# Fitting a minibinder to a helical surface of fructokinase

The site on Acidithiobacillus fructokinase posed a mixed chemical problem. Its helices exposed leucine, valine and tyrosine side chains, while the adjoining loops offered backbone groups and charges. A binder had to cover the nonpolar surface without stranding polar atoms away from water.

Target sequence: MSDTRAAQPIWVFGECLVDDFGDAKRLGGAPFNVACHLWALGETARFISRVGRDAPAAEIRGLLRRWPGAAAWLQEDAQLPTGRILVQRLGTGMHRFEILPHQAYDAIDADEELRVRALETSYLLYHGSLALREEGPSRATWRFLASRAWGRFVDINLRDGCWQRPWLAELLQGADTLKCNDEELGVLQREFGLGRGDAEAILPALAQRFGVAEIVLTCGPQGAMHWDGATLTRSHALSISVVDTVGAGDAFSAGWLYARRLGATVAKALQVAHGLAARVCALEGALPEDPQSFYPAFVAELGVAAKGAVRA

Starting 65-residue minibinder: MKKYTDITMGMFLFINLDELLDKKAKTLEEAFELFKEQYPEVYKNYDGSEEEFKEILEAFMEAQR

Modelled complex:
């Protein structure tokens, strides 16, 4: 009997930040985007992060007021600024990204309340690699939380200059789920000597090397793959008119997590993940401006689009 | 225990309805009674009315058939 599916709460750990284009700013960070999707879908996620005492922090807290309690575990740093990525347009459609050092999300702290809650709670820990880029408070906090977690979902999200091979190995070791894209798989293949071959050969090697229970590989328009230690499952991406791919991976992660926690099979979870990612690709930016209409329409299209009966 | 909004109930039905229908529920009323029998805590925690639930259930049944 599984009708009372009381899944572990999801604790989302890592950065929230601003992409700064000079003339515009956009709230972001993969953990932040994932948490927002989960809250909008009705999940009871907790967001563990840190911001400064600055205008971007006020904007982040303003957005989080949409969901009661969303900011409860968002820490404030007295000295370090809210995370920021400088984006410079190069005039050929290309962009230069500068991820600034010494940001508030590098200093996420395991304060007394968080430590008590971690000892009392069986939680699934979602995290990436960016907030763990340096030895310091966030990495120490992550080690504590990971040691107590029911399981770990690693959405690796590699950023140039923000990882080292020994720390990637530590992040990967014993993960319950690893999610990466095909470029990130190539990095892992090279850095850890996983052999030659396509994803079908490399995914089992990666899982075995680090004791990872399952891997979700996203391949953009080519779809996705799932490896569970024995069976490879493939899925196709939805055919849509792409506006902006920013945040599509975060939507995929959130959709996957949401569906799996409601008991979906791998095949159905991939359908949900592709569906949410596809709808985000139809937006400018990573998150909808009108969540009250966006998420009901998403669910309607999964199950009842042909009938049009779902309240949007 | 998690509350089931229309969004969450729709997702739950998307995930589980084919198992429910494999038990030979042929009408909306049969599926409704079987759902309550199979998933009593989920139904109890739905935040809408019985009529609202039946509308969602009927839409998913028609999409599956």
């Amino acid at each position: 009997m599984s009708d009372t599916r009381a899944a572990q709460p999801i604790w989302v750990f890592g950065e929230c930040l601003v992409d700064d284009f000079g003339d515009a700013k956009r709230l972001g960070g993969a953990p932040f985007n994932v948490a927002c999707h989960l809250w909008a879908l009705g999940e009871t996620a907790r967001f563990i992060s840190r911001v400064g005492r600055d205008a971007p922090a006020a904007e982040i807290r303003g957005l989080l007021r949409r969901w009661p309690g969303a900011a409860a575990w968002l820490q404030e740093d007295a000295q370090l600024p809210t995370g920021r990525i400088l984006v410079q347009r190069l005039g050929t459609g290309m962009h230069r990204f500068e991820i600034l050092p010494h940001q508030a999300y590098d200093a996420i702290d395991a304060d007394e309340e968080l430590r008590v809650r971690a000892l009392e709670t069986s939680y699934l820990l979602y995290h990436g690699s960016l907030a763990l880029r340096e030895e310091g408070p966030s990495r120490a906090t992550w080690r504590f939380l990971a040691s107590r977690a029911w399981g770990r979902f690693v959405d690796i999200n590699l950023r140039d200059g923000c990882w080292q091979r020994p720390w990637l190995a530590e992040l990967l070791q014993g993960a319950d789920t690893l999610k990466c894209n095909d470029e990130e798989l190539g990095v892992l293949q090279r850095e850890f000597g996983l052999g030659r071959g396509d994803a079908e050969a490399i995914l089992p090697a990666l899982a075995q090397r680090f004791g990872v229970a399952e891997i979700v590989l996203t391949c953009g328009p080519q779809g996705a793959m799932h490896w569970d230690g024995a069976t490879l499952t493939r899925s196709h991406a939805l055919s849509i008119s792409v506006v902006d791919t920013v945040g599509a991976g975060d939507a995929f992660s959130a959709g996957w997590l949401y569906a799996r926690r409601l008991g979906a099979t791998v095949a159905k979870a991939l359908q949900v993940a592709h569906g949410l990612a596809a709808r985000v690709c139809a937006l400018e930016g990573a998150l909808p401006e009108d969540p009250q209409s966006f998420y009901p329409a998403f669910v309607a299209e999964l199950g009842v689009a042909a009938k049009g009966a779902v309240r949007a | 225990m998690k509350k089931y909004t229309d969004i969450t109930m729709g997702m739950f039905l998307f995930i589980n309805l084919d198992e429910l229908l494999d038990k030979k529920a042929k009408t909306l009323e049969e599926a409704f009674e079987l759902f309550k029998e199979q998933y009593p805590e989920v139904y109890k925690n739905y935040d809408g009315s019985e009529e609202e639930f039946k509308e969602i259930l009927e839409a998913f049944m028609e999409a599956q058939r």

All structures and binding effects here were computed rather than measured, and may be mistaken. At each step a script mutated the parent sequence, meaning the best binder so far, and the variant was compared with it.

## Step 1

Re: aspartate 6 to tyrosine, isoleucine 7 to alanine and lysine 23 to serine — predicted binding was far looser. No reliable pose emerged. Of these binder residues, only Ile7 had held steady contacts, against target Leu41, Tyr295 and Pro296. Alanine probably covered that patch poorly, although its effect was not isolated. The parent sequence stayed.

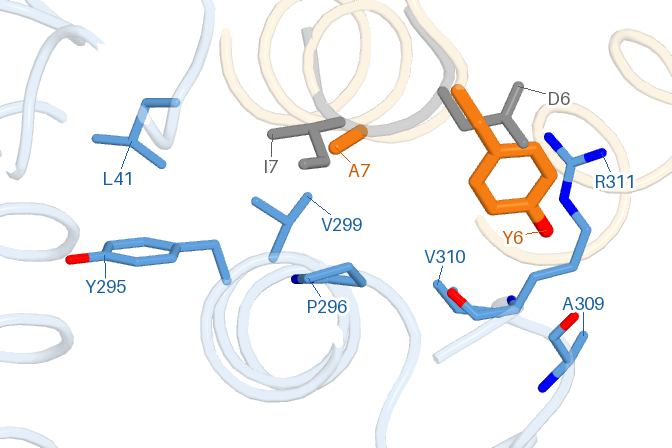
Isoleucine 7 to alanine and aspartate 6 to tyrosine, overlaid on the parent pose, with old side chains gray, new ones orange and target residues, including Leu41, Tyr295 and Pro296, blue. Dashes in these pictures mark polar contacts in a single prediction; the text counts only contacts that most of the models share.

## Step 2

Phenylalanine 12 to serine, glutamate 41 to arginine and alanine 59 to glutamate were expected to weaken binding greatly. The variant could not be placed with confidence and was dropped. Binder Phe12 had only grazed target Leu262, and binder Glu41 target Thr4, so the contacts did not explain the loss.

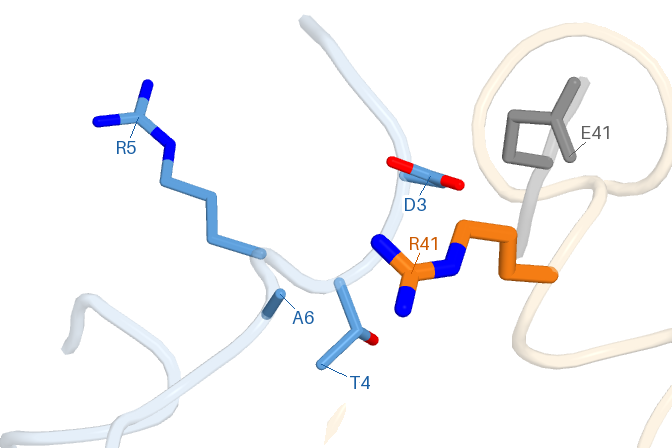
Glutamate 41 to arginine, near target Asp3, Thr4, Arg5 and Ala6.

## Step 3

The binder was changed by lysine 2 to arginine, glutamine 38 to valine and glutamine 64 to methionine. What followed was enhanced predicted binding. Binder Arg2 kept lysine's salt bridge to target Glu43, lost its hydrogen bond to the Gly42 backbone and settled against Leu262, despite the target's nearby positive Arg261. That added packing may have helped. Binder Val38 made no lasting contact, and Met64 just brushed target Gly303. All three mutations were carried forward.

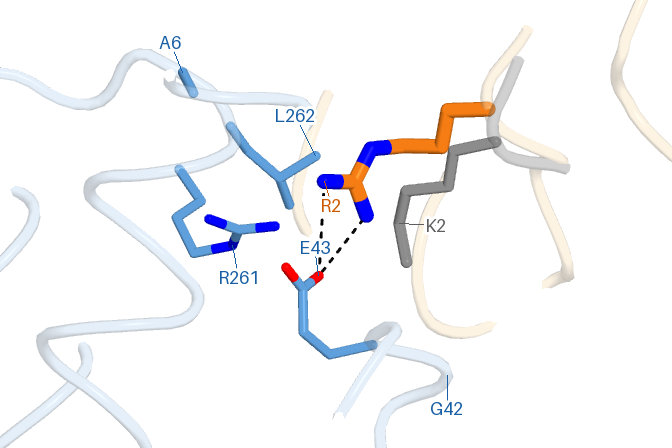
Lysine 2 to arginine, with target Gly42, Glu43, Arg261 and Leu262.

## Step 4

With arginine 2 to glycine, asparagine 16 to aspartate and glutamate 62 to glycine, the binder was modelled to hold far more loosely. Lacking a side chain, binder Gly2 gave up target Glu43 and Leu262, while the other two positions lost only faint contacts. The pose shifted, and binder Thr8 lost its hydrogen bond to the target's Leu41 backbone. Arg2 may have been steadying that edge. The parent sequence was retained.

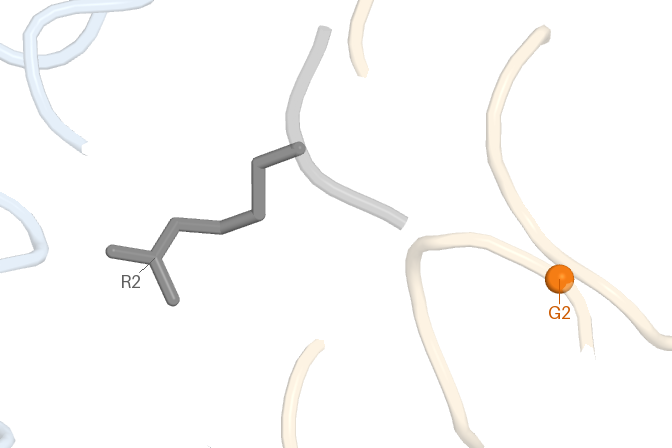
Arginine 2 to glycine, with the old binder overlaid on the new pose and no target residue near enough to draw.

## Step 5

Methionine 11 to glutamine, phenylalanine 14 to methionine and isoleucine 15 to histidine were expected to weaken binding severely. The original residues, on the binder's first helix, had together covered a patch including target Tyr258, Leu262, Ala264, Val272 and Leu302. No credible complex remained, plausibly because this face had changed in both shape and polarity. None of the mutations was kept.

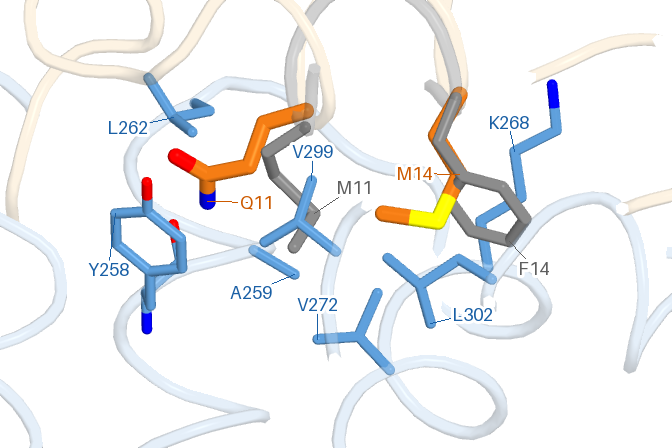
Phenylalanine 14 to methionine and methionine 11 to glutamine, overlaid on the parent pose beside target Tyr258, Leu262, Val272 and Leu302.

## Step 6

The binder received threonine 8 to isoleucine, phenylalanine 14 to lysine and glutamate 62 to aspartate. The computed result was a large impairment of binding, with no dependable pose. Isoleucine could not replace binder Thr8's hydrogen bonds to target Leu41 and Tyr258, and lysine brought charge where a ring had lain on target Val272 and Leu302. Either could have been costly, and the variant was discarded.

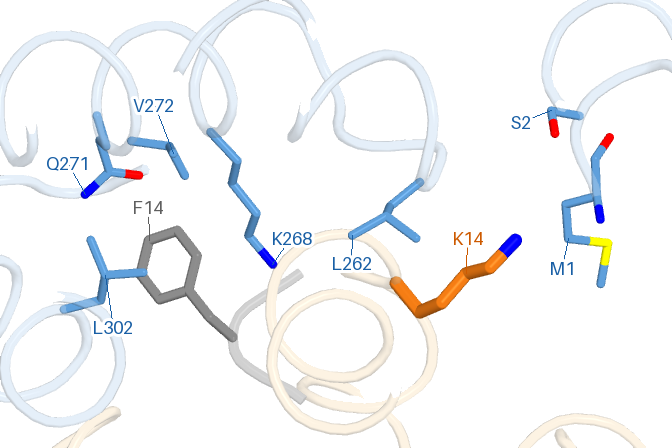
Phenylalanine 14 to lysine, overlaid on the parent pose near target Lys268, Gln271, Val272 and Leu302.

## Step 7

Re: isoleucine 7 to phenylalanine and phenylalanine 60 to glutamine — predicted binding was tighter. Binder Phe7 kept target Leu41 and Tyr295 and exchanged Pro296 for Val299. On the binder's fourth helix, position 60 left target Val299, and its new amide hydrogen-bonded to the Ala305 backbone.

The pose shifted: binder Asp6 gained a salt bridge to target Lys307 and binder Met11 reached target Val299, while binder Thr8 lost its hydrogen bonds. A ring on the nonpolar patch and an amide beside the loop both seemed well matched, but credit could not be divided. Both entered the parent sequence.

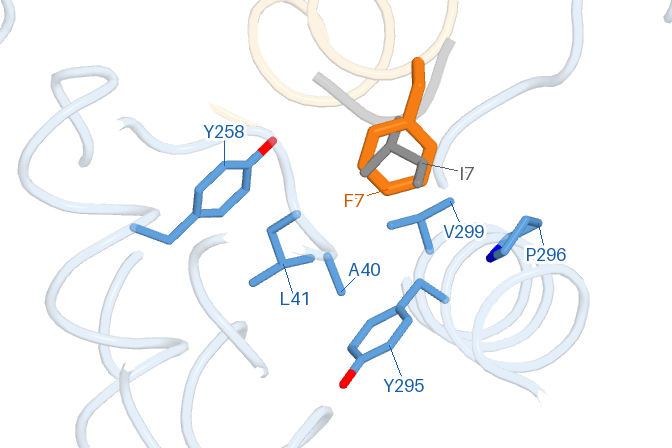
Isoleucine 7 to phenylalanine, among target Leu41, Tyr295, Pro296 and Val299.

## Step 8

Aspartate 6 to glutamate, glutamate 19 to aspartate and glutamate 55 to lysine were expected to weaken binding. The binder moved, and its positions 6, 52, 55 and 56 all lost hold of target Lys307. New contacts from binder Met11 and Phe14 apparently did not compensate. Lengthening one acid and reversing another's charge may have spoiled the surroundings of that lysine. The parent sequence stood.

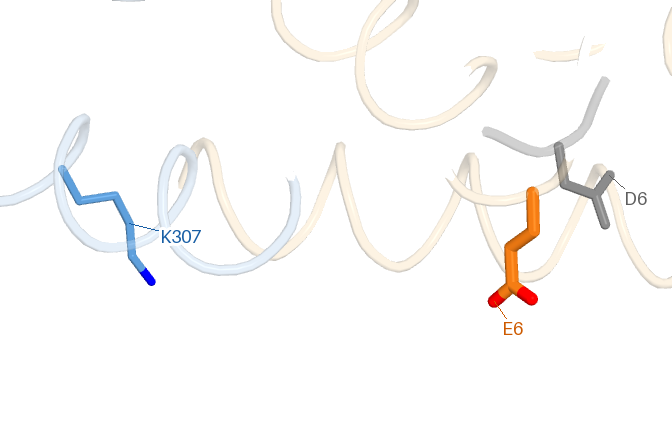
Aspartate 6 to glutamate, with target Lys307.

## Step 9

The binder was changed by threonine 8 to asparagine and glycine 10 to alanine. Little net effect on predicted binding followed. Binder Asn8 hydrogen-bonded to target Tyr258 and the Leu41 backbone, while binder Ala10 only skimmed target Val304 and Ala306. However, binder Asp6 lost its salt bridge to target Lys307, perhaps cancelling the gain. The pair was not adopted.

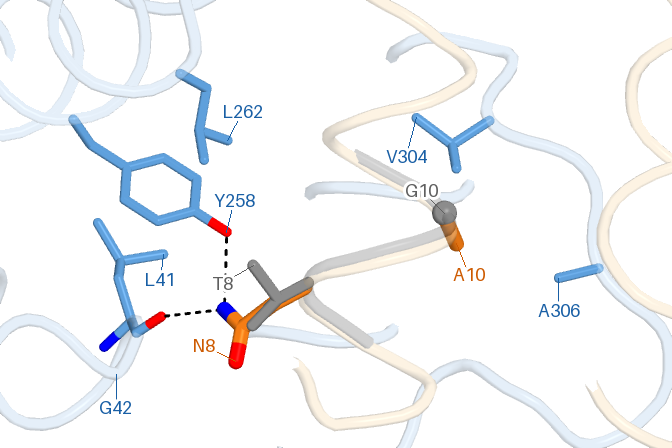
Threonine 8 to asparagine and glycine 10 to alanine, with target Leu41, Tyr258, Val304 and Ala306.

## Step 10

With tyrosine 4 to leucine, methionine 11 to glutamine and glutamate 62 to asparagine, modelled binding was far looser. The variant found no trustworthy pose and was set aside. Binder Tyr4 and Glu62 had been marginal to the interface, whereas Met11 had nestled among target Tyr258, Val272, Val299 and Leu302. Losing methionine's fit there was the likeliest cause.

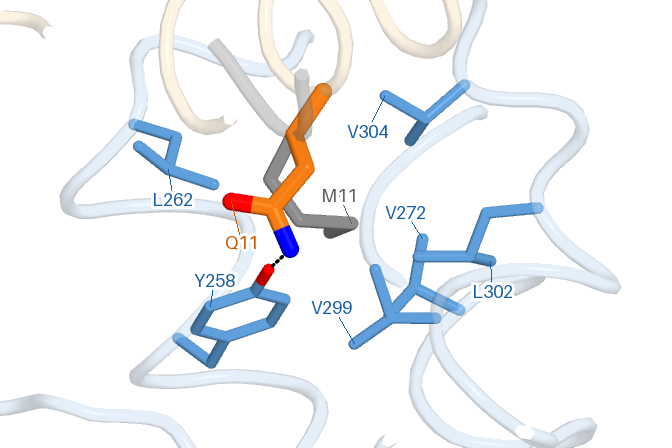
Methionine 11 to glutamine, among target Tyr258, Val272, Val299 and Leu302.

## Step 11

Threonine 8 to asparagine, lysine 23 to glycine and isoleucine 56 to leucine were expected to improve binding. Where threonine had made only glancing contact, binder Asn8 again hydrogen-bonded to target Leu41 and Tyr258. This time binder Asp6 kept its salt bridge, which may explain the difference from step 9. Binder Leu56 leaned on target Lys307 as isoleucine had, and binder Gly23 made no steady contact. All three joined the parent sequence.

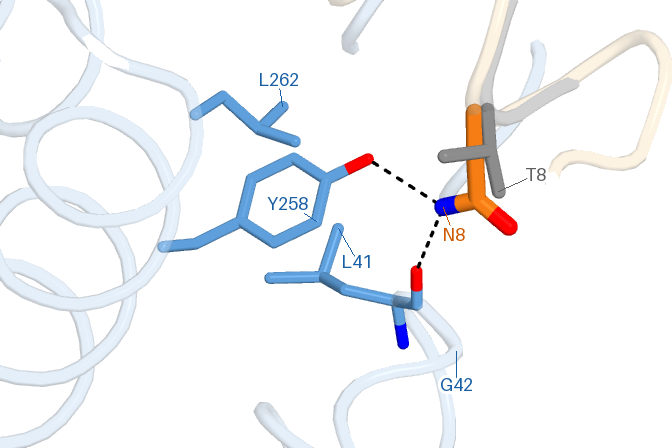
Threonine 8 to asparagine, beside target Leu41, Gly42, Tyr258 and Leu262.

## Step 12

The binder received phenylalanine 7 to valine and glutamate 19 to serine. What followed was impaired predicted binding. Binder Val7 still met target Val299 but no longer reached Leu41 or Tyr295, suggesting that this patch needed a larger side chain. Binder position 19 lost only a light touch on target Thr265. Neither mutation was kept.

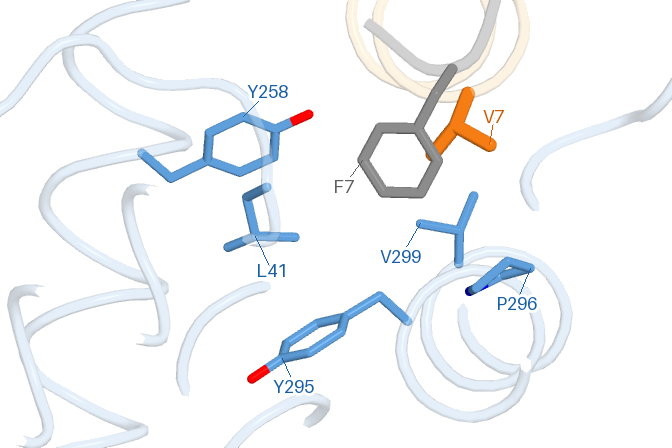
Phenylalanine 7 to valine, with target Leu41, Tyr295 and Val299.

## Step 13

Re: phenylalanine 7 to alanine, asparagine 8 to aspartate and methionine 11 to arginine — computed binding was far looser. No convincing pose was found. The binder had lost its ring against target Leu41 and Tyr295, lost a side-chain hydrogen-bond donor, and gained a charge where methionine had met target Val272 and Leu302. Any of these might have contributed. The parent sequence was unchanged.

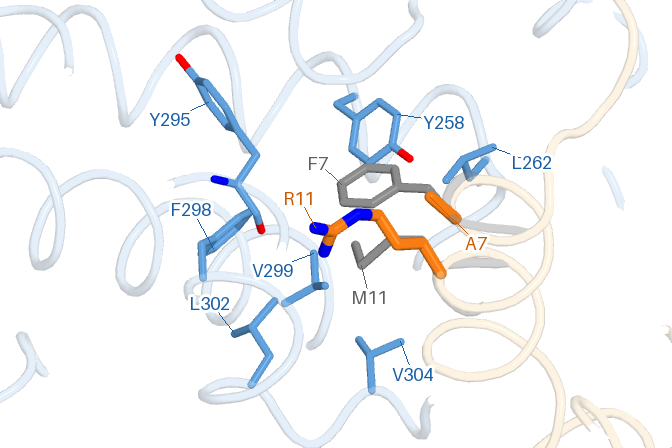
Methionine 11 to arginine and phenylalanine 7 to alanine, overlaid on the parent pose near target Tyr258, Tyr295, Val299 and Leu302.

## Step 14

Valine 38 to alanine, tyrosine 46 to leucine and glutamate 58 to tyrosine were expected to weaken binding. Binder Tyr58 gained packing against target Val310, and binder Leu56 against target Ala306, but binder Glu55 no longer rested on target Lys307, and binder position 46 lost its faint contact there. These mixed changes gave no clear explanation. The variant was dropped.

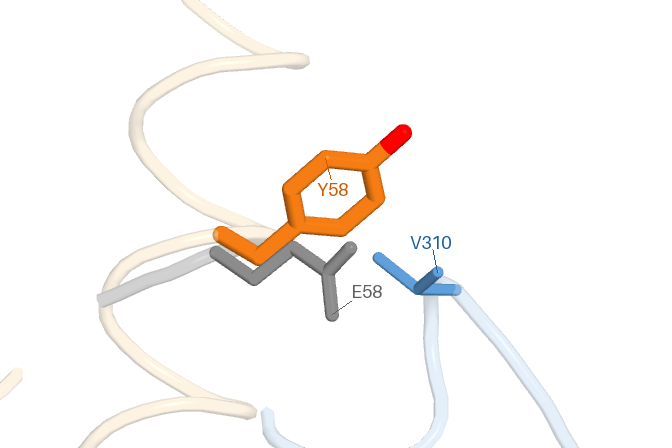
Glutamate 58 to tyrosine, beside target Val310.

## Step 15

The binder was changed by asparagine 8 to glutamate and methionine 11 to glutamine. A large predicted impairment followed, and the placement became uncertain. Glutamate's carboxylate could not donate hydrogen bonds as asparagine could beside target Leu41 and Tyr258, and glutamine again seemed a poor substitute for methionine. The two effects were not separable, and the parent sequence stayed.

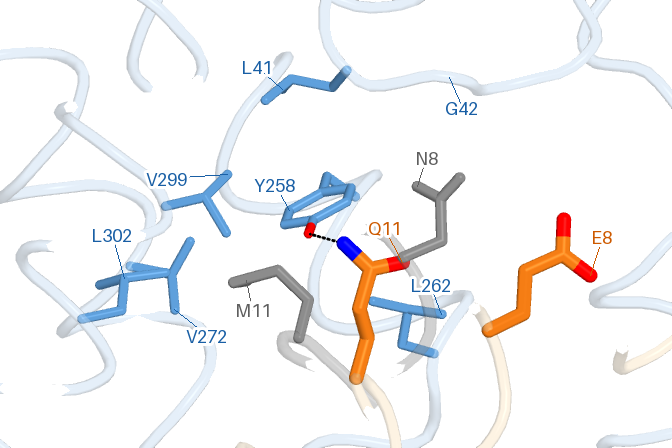
Methionine 11 to glutamine and asparagine 8 to glutamate, with target Leu41, Tyr258, Val272 and Leu302.

## Step 16

With methionine 11 to isoleucine, phenylalanine 14 to methionine and glutamate 55 to glutamine, predicted binding was far looser. The variant had no reliable pose and was not kept. Binder positions 11 and 14 remained nonpolar, so shape probably mattered too: branched isoleucine lacks methionine's flexible reach, and methionine lacks the flat ring that had lain on target Lys268 and Leu302 through Val304. Removing a negative charge beside target Lys307 may also have contributed.

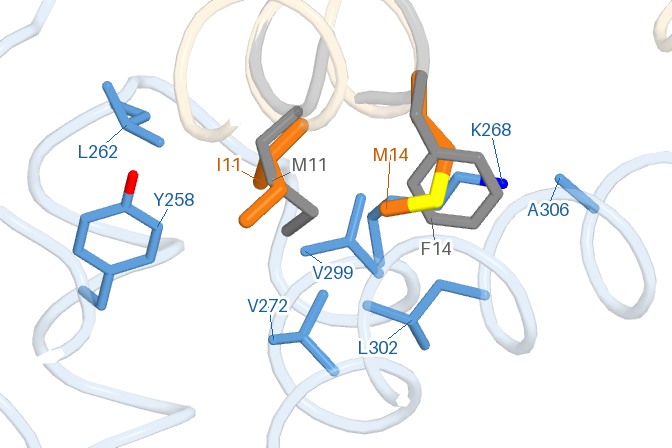
Methionine 11 to isoleucine and phenylalanine 14 to methionine, overlaid on the parent pose near target Tyr258, Lys268, Val272 and Leu302.

## What the predictions favored

The best design came from step 11 and was predicted to bind far better than the start, with a confidently modelled interface. It combined the mutations of steps 3, 7 and 11.

Final sequence: MRKYTDFNMGMFLFINLDELLDGKAKTLEEAFELFKEVYPEVYKNYDGSEEEFKELLEAQMEAMR

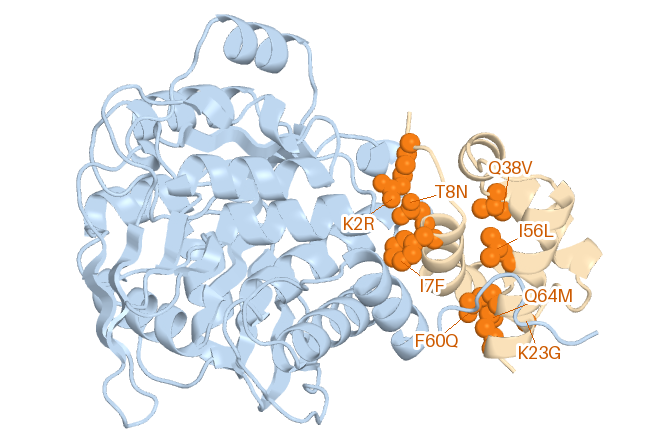
The whole final complex, with the target pale blue, the binder pale orange and side chains that differ from the start as orange spheres.

Because mutations always came in groups, preferences at single positions remained inferences. The predictions favored a nonpolar face on the binder's first helix: a large ring at position 7 over target Leu41, Tyr295 and Val299; methionine at 11 among target Tyr258, Val272, Val299 and Leu302; phenylalanine at 14 against target Lys268 and Leu302; and isoleucine at 15 by target Leu262 and Ala264.

Around that face, they favored arginine at binder position 2 for target Glu43, and neutral amides at 8 and 60 for the target's Tyr258 and its Leu41 and Ala305 backbones. Target Lys307 was best accommodated by binder Asp6, Glu52 and Glu55, with Leu56 alongside. The predictions went against variants that shrank position 7, put acids at 8, replaced binder Met11 or Phe14 even with other nonpolar residues, removed the side chain at 2, or disturbed the acids around target Lys307.